The target is NADH dehydrogenase [ubiquinone] 1 alpha subcomplex subunit 5, an accessory subunit of mitochondrial complex I, from a placental mammal (Boreoeutheria). Its site is mostly helical, with loops alongside, and the binder is an antibody Fv.

Target sequence: MAGLLKKTTGLVGLAVCESPHKRLRILYTKILHVVQQMPKSAAYRKYTEQITNEKLSMVKVESDVKKLEDQLQGGQIEEVILQAENELSWQEK

Starting Fv: VH: QVQLVQSGAEVKKPGSSVKVSCKASGYTINGYTLNWVRQAPGQGLEWMGRVLLGYGKTDYAEKFKKRVTITADKSTSTAYMELSSLRSEDTAVYYCARVHPLHGALDYWGQGTLVTVSS VL: EIVLTQSPDFQSVTPKEKVTITCSANSAVYYVYWYQQKPDQSPKLWVHGANNLASGVPSRFSGSGSGTDFTLTINSLEAEDAATYYCHHVRRSTQTFGGGTKVEIK

The two are predicted to dock like this:
Amino acid sequence: MAGLLKKTTGLVGLAVCESPHKRLRILYTKILHVVQQMPKSAAYRKYTEQITNEKLSMVKVESDVKKLEDQLQGGQIEEVILQAENELSWQEK
Amino acid sequence: QVQLVQSGAEVKKPGSSVKVSCKASGYTINGYTLNWVRQAPGQGLEWMGRVLLGYGKTDYAEKFKKRVTITADKSTSTAYMELSSLRSEDTAVYYCARVHPLHGALDYWGQGTLVTVSS
Amino acid sequence: EIVLTQSPDFQSVTPKEKVTITCSANSAVYYVYWYQQKPDQSPKLWVHGANNLASGVPSRFSGSGSGTDFTLTINSLEAEDAATYYCHHVRRSTQTFGGGTKVEIK
């Protein structure tokens, strides 16, 4: 039972991610890198760093995908990945 | 710039339905969540539900689950909230609001749509 | 289900005085968010999480708290701060608002 990958997200156009921990570590690390180019006093940088570091810590500690989903509060893990991708795209504008 | 523009005010009779629209612009909307929140006159904010734009996933507050339908049209960047079996207590301003993808706050709000239900 | 209880429901405060608004959760939450709403306007995101002011929010505002108890403070009230303030929490796929605190100028 542990490690069994679901067959579908149930959402057309949103594929199951085989390595969600690895993907989220990459995405959150990239988000941190981009915001750290902003002035330290910028409000957006401050709260984005705080939230992103907390989420990254959860990804590093919680190995169970279902428990991680509950901690991150963003829906199934592929939705959380999509949210992180959208934030990175927003920042890189 | 991010904008959420809602349809105009409506007057409805009890037992009918209302469908409020919310057109999003100024960002790539695919994969963002949009919430619907209402506010009765002189009252607080009440969450109704949400939709994942581009994918159609919805979540509804238990209070509204049987009467609310939230949909979206990808081609027009427009979300819709339909509330059926209207009662006088459904008189409220209805807002759409964008969910920030990381922290979940409602960072941009529509202007609101007044729906008045009177016999 | 998370319930957010704001206190007080209403404050009438002399200009330049300190305003404190509380938001208490029935169980521990990571964050609350604060919104300002003026009459006939949409709410505006005002404070992110513990103490991160949204863009354009005056430095006289601050947020604090953790666990079950959160506060929004205006350290020297200005006339333009008269509004209703809501706390807000997101958990899983649900949203919860406090009942609001109306602040008026005495």

Binder residues carry HC (heavy chain) or LC (light chain) and are numbered sequentially along each chain, not by an antibody scheme. Residues without a prefix belong to the target. All structures and binding effects here come from computation, not measurement.

In the starting design, which is the current lead at the outset, HC CDR1 meets N86, HC CDR2 covers L11, G13, L14, E79 and L82, and HC CDR3 reaches Y47, I51 and E87. The LC lies along the helix from Y47 to M58 and touches the loop at Q73.

Engineered into the current lead, HC G31D and LC Y31L are predicted to loosen binding sharply. HC G31 hydrogen-bonds to N86 through its backbone, while LC Y31 rests on I51 and hydrogen-bonds to E54. Leucine cannot make that side-chain bond, and aspartate adds charge where there was no side chain. The mutant has no reliable placement on the target, so neither swap can be singled out.

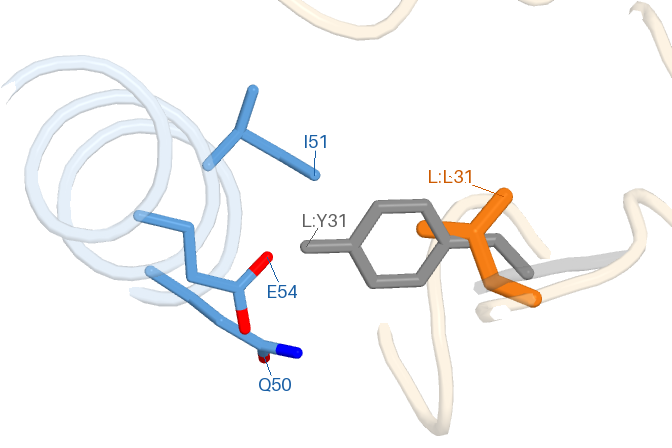
LC Y31L overlaid on the earlier pose near Q50, I51 and E54, with the old side chain gray, the new one orange and target residues blue. Throughout, dashed lines are the polar contacts of just the one model drawn; the text follows the consensus of the predictions, so the two can differ.

Model output for HC G31H: impaired binding. The backbone hydrogen bond to N86 gives way to a glancing contact, and the Fv shifts. HC R50 gains a salt bridge to E79, but HC V2 leaves W90 and HC L102 loses its backbone bond to K55. A side chain here may be hard to accommodate without moving the binder.

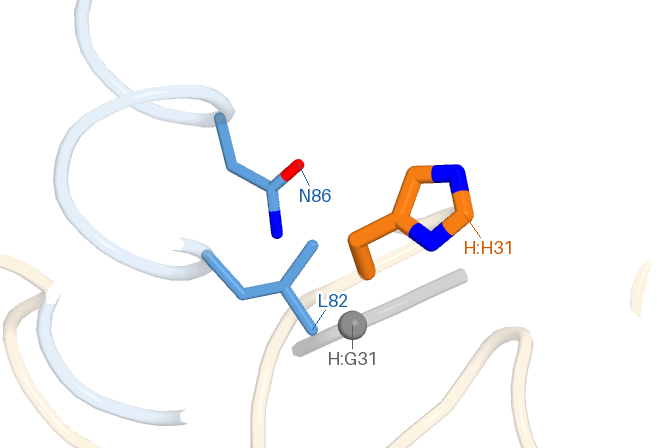
HC G31H with L82 and N86.

If HC Y32T and LC R92T are made, binding is likely to be poorer. HC Y32 lies against N86, whereas the short threonine holds no lasting contact. LC T92 trades the arginine's packing and backbone bond at Q73 for contact with G75 and Q76. The pose moves, possibly because both smaller residues give up their original footholds.

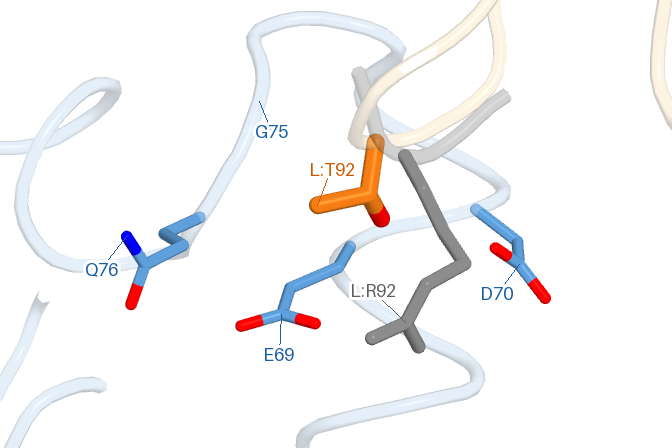
LC R92T, with the old binder overlaid on the new pose, near E69, D70, G75 and Q76.

Built into the current lead, LC N52F is predicted to leave binding about the same. The asparagine touches Y47 and hydrogen-bonds to Q50; phenylalanine lies across K46, Y47 and Q50. Broader packing seems to offset the lost bond, and the swap is not kept.

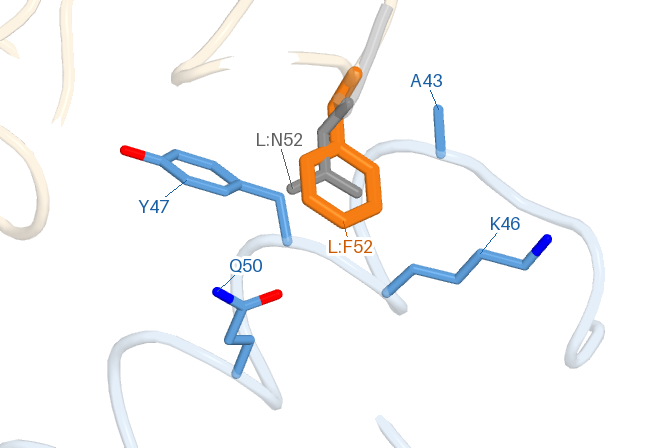
LC N52F with A43, K46, Y47 and Q50.

Model output for HC Y55F with LC Y31F: severely impaired binding. Each swap removes only a hydroxyl, yet the model finds no convincing pose. HC Y55 had covered G13, L14 and L82, and LC Y31 had bonded to E54, which phenylalanine cannot do. At least one hydroxyl appears to matter, but the pair does not reveal which.

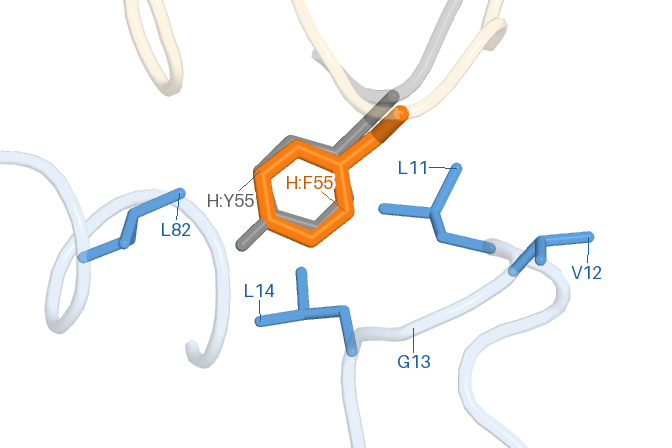
HC Y55F with L11, V12, G13, L14 and L82.

If HC R98L is made, binding is likely to be poorer. The arginine only grazes W90, and leucine has no stable contact. Nearby, HC V2 loses W90 and HC G31 loses its bond to N86. This base of CDR3 may help position its neighbors more than it grips the target.

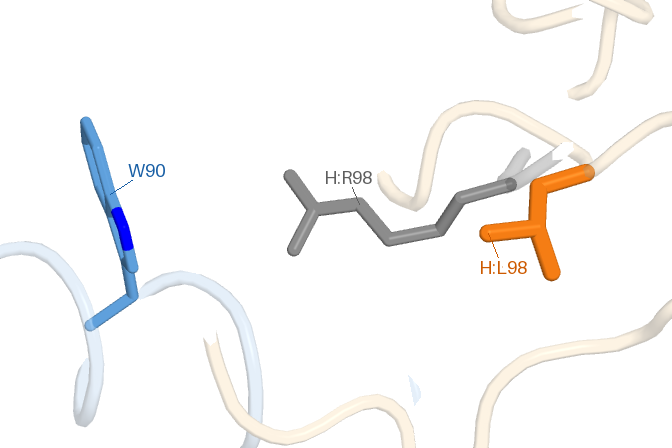
HC R98L with W90.

Introduced together, HC P101V and LC Y30F are predicted to loosen binding. Proline sits against Q83 and E87, while valine keeps only E87. LC F30 meets Q71 instead of M58, and the HC G31 bond to N86 disappears. Proline's restraint on the loop could be useful, although the LC swap may contribute too.

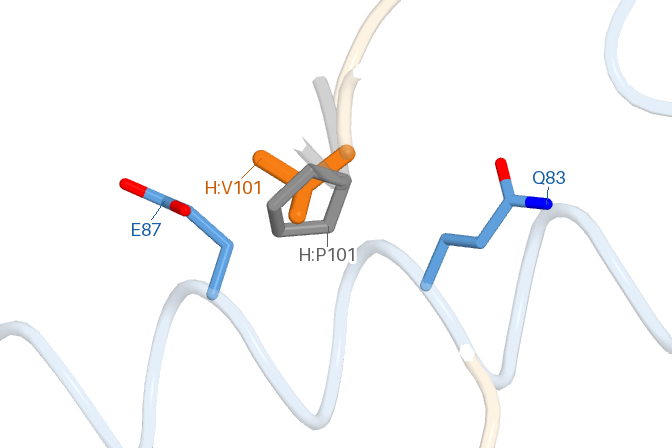
HC P101V with Q83 and E87.

Model output for HC Y32F with HC R98K: impaired binding. Although both swaps are conservative, neither new residue keeps hold of the target, so the contact with N86 and the light touch on W90 both go. The Fv shifts and HC K57 loses its salt bridge to E79. Keeping just the ring and the positive charge is apparently insufficient.

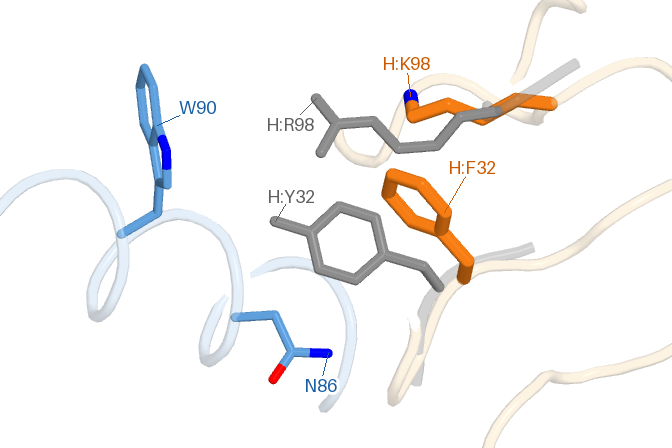
HC Y32F and HC R98K with N86 and W90.

If LC S55E is made, binding is likely to be better. Neither serine nor glutamate contacts the target consistently in these models. Elsewhere, HC P101 gains N86, HC L102 exchanges its bond to K55 for packing, and contacts with I31 and I51 are lost. These changes do not readily explain the gain. The mutant becomes the current lead.

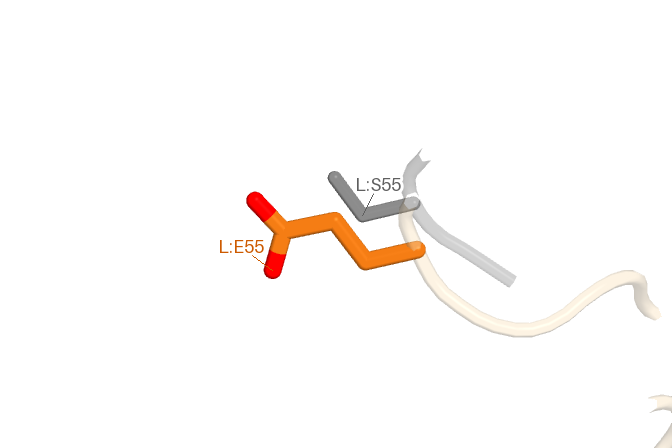
LC S55E, with no target residue near enough to draw.

Engineered into the current lead, HC Y32F and HC P101H are predicted to loosen binding. Histidine adds a hydrogen bond to E87 and stays against Q83, but lacks proline's contact with N86. HC F32 again fails to hold N86, and the HC G31 bond goes too. The new bond may not make up for this retreat from N86.

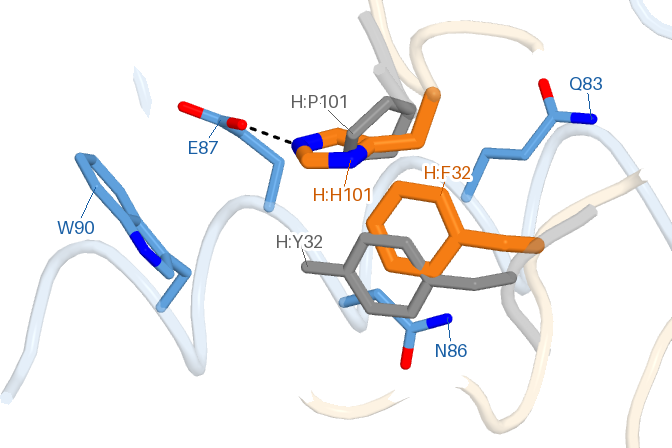
HC P101H and HC Y32F with Q83, N86, E87 and W90.

Model output for HC G31H with HC H100R: impaired binding. HC H100 only brushes Y47 and E87, whereas arginine forms a salt bridge with E87, hydrogen-bonds to Y47 and lies against Y44 and W90. HC H31 keeps the backbone bond to N86 this time, but HC N30 and HC Y32 lose that residue. Since HC G31H was unfavorable alone, the arginine's own effect remains open.

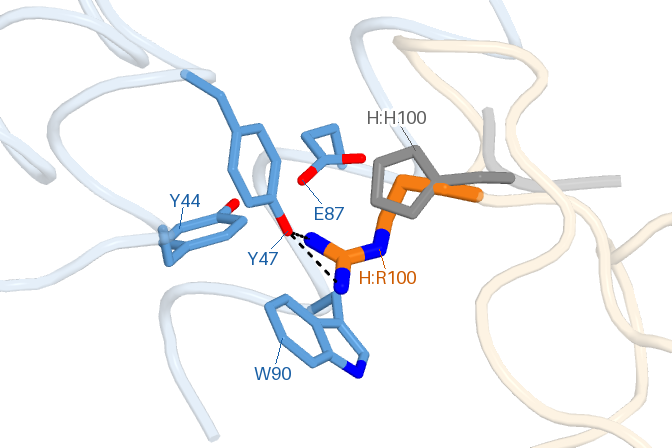
HC H100R with Y44, Y47, E87 and W90.

If HC H103W and LC L53P are made, binding is likely to be better. The histidine touches Y47 and I51; the larger indole stays on Y47, trades I51 for Y44 and hydrogen-bonds to T48. LC P53 just grazes A43, where leucine had no lasting contact. HC H100 also gains a bond to Y44, and HC Y27 reaches W90. Tryptophan plausibly suits this aromatic patch, though proline's share is not separated. Both swaps join the current lead.

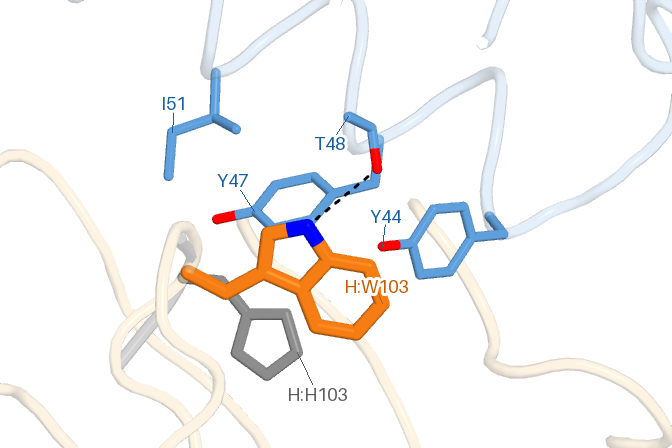
HC H103W with Y44, Y47, T48 and I51.

Added to the current lead, HC G31K and LC Y33F are predicted to loosen binding greatly. Lysine retains the backbone bond to N86 and adds packing there. LC Y33 had both leaned on and hydrogen-bonded to Y47, but phenylalanine leaves it and merely skims Q73. HC V2 and HC Y27 also lose W90. The missing hydroxyl and the added bulk at HC 31 are both plausible causes.

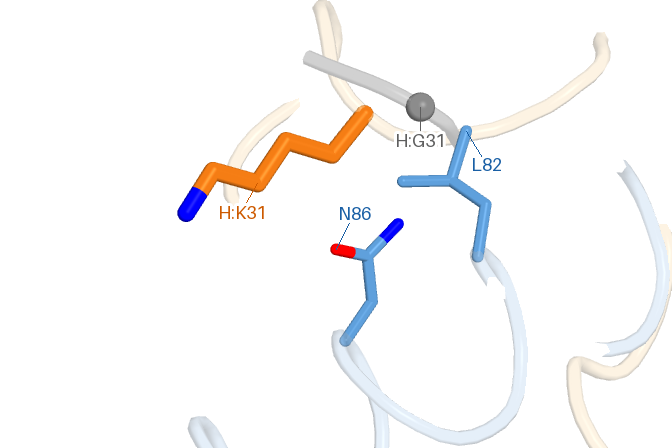
HC G31K with L82 and N86.

Model output for LC Y31W with LC R92H: improved binding. In the current lead, LC Y31 contacts only I51. Tryptophan spreads over I51, K55, M58 and L72 and hydrogen-bonds to E54, combining a broad nonpolar face with a donor NH. LC H92 gives up a salt bridge to D70, keeps the backbone bond to Q73, fits along Q73, G74 and G75, and bonds to the G75 backbone. Either closer fit could account for the gain, and both swaps are carried forward.

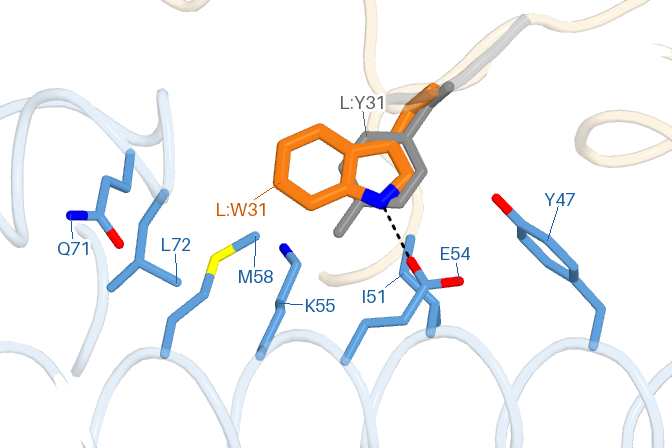
LC Y31W with Y47, I51, E54, K55, M58, Q71 and L72.

If HC G31D and LC W31Y are made, binding is likely to be much poorer. Restoring tyrosine shrinks the LC 31 footprint to I51 and loses the E54 bond, while HC L102 drops its bond to K55. Aspartate still bonds to N86 through its backbone and packs there. The result fits a role for the tryptophan, but the accompanying HC swap prevents a clean test.

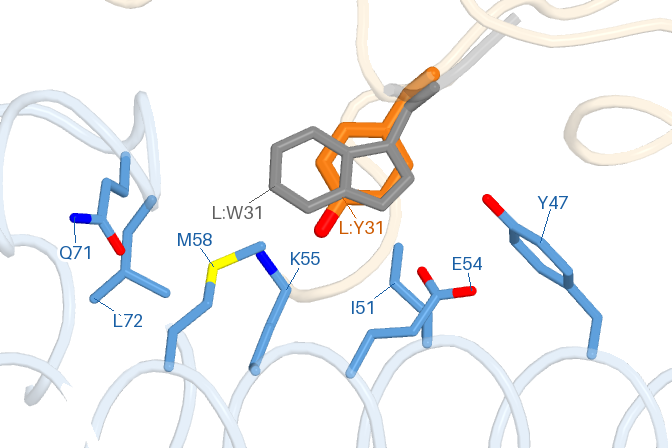
LC W31Y with Y47, I51, E54, K55, M58, Q71 and L72.

Engineered into the current lead, HC L102F and LC E55R are predicted to loosen binding sharply. Phenylalanine keeps I51 and E87 and adds Y28, I31, T52 and A84, but touches K55 without leucine's backbone bond. LC E55 by now rests on A43 and hydrogen-bonds to its backbone; arginine hardly reaches it. HC P101 loses E87 and LC W31 loses K55. Crowding by the ring, the charge reversal or both may be responsible.

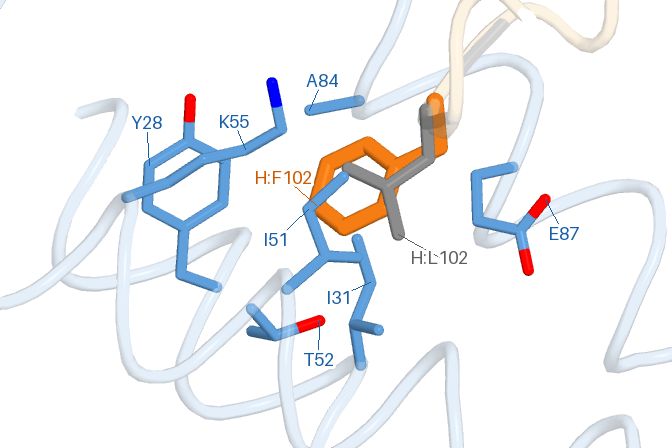
HC L102F with Y28, I31, I51, T52, K55, A84 and E87.

Model output for LC G49D: impaired binding. Glycine scarcely meets Y47, whereas aspartate presses against it and hydrogen-bonds to Q50. However, LC W31 loses K55 and L72, and HC L102 loses its bond to K55. The added side chain may nudge the Fv away from more valuable contacts.

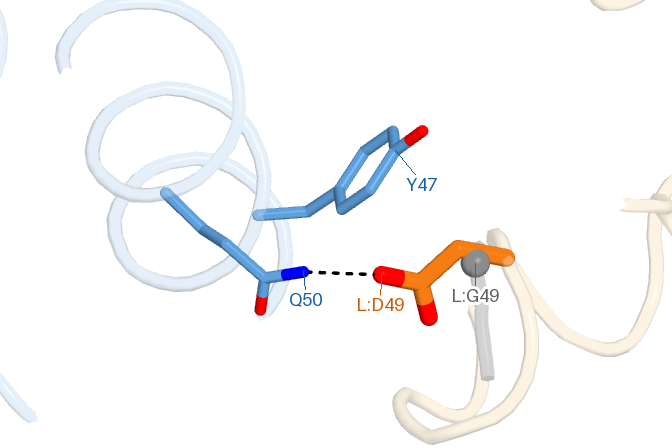
LC G49D with Y47 and Q50.

The best design overall carries HC H103W and LC Y31W, L53P, S55E and R92H. It is predicted to bind far better than the starting Fv, with a confidently modelled interface.

Final Fv: VH: QVQLVQSGAEVKKPGSSVKVSCKASGYTINGYTLNWVRQAPGQGLEWMGRVLLGYGKTDYAEKFKKRVTITADKSTSTAYMELSSLRSEDTAVYYCARVHPLWGALDYWGQGTLVTVSS VL: EIVLTQSPDFQSVTPKEKVTITCSANSAVYWVYWYQQKPDQSPKLWVHGANNPAEGVPSRFSGSGSGTDFTLTINSLEAEDAATYYCHHVRHSTQTFGGGTKVEIK

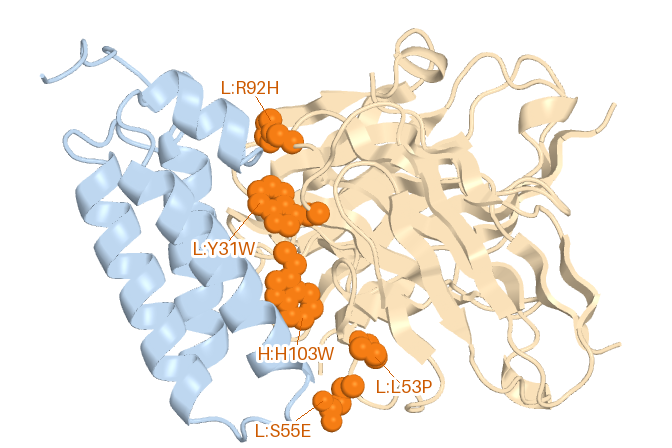
The whole final complex, with the target pale blue, the binder pale orange and side chains that differ from the start as orange spheres.

The predictions favor large aromatics that can also donate a hydrogen bond along the target's Y44 to M58 helix: tryptophan at HC 103 for Y44, Y47 and T48, and at LC 31 for I51, E54, K55, M58 and L72. Histidine at LC 92 suits the Q73 to G75 loop. Each arrived with a partner swap, so individual credit is inferred. Glutamate at LC 55, beside A43, is the one gain shown alone.

The favored design also keeps HC G31, Y32 and P101 around N86, HC R98 near W90, leucine at HC 102 between I51 and E87, and LC Y33 on Y47. HC Y55 covers G13, L14 and L82, while the positive HC K57 pairs with E79. LC 52 accepts either asparagine or phenylalanine.

The models argue against adding a side chain at HC 31, placing aspartate at LC 49 or replacing HC R98. Every mutant that turns an interface tyrosine into phenylalanine also fares worse, though always with a second swap present. Extra local contacts are not enough on this target: several mutants gain them while losing their hold on N86, W90 or K55, and are predicted to bind less well.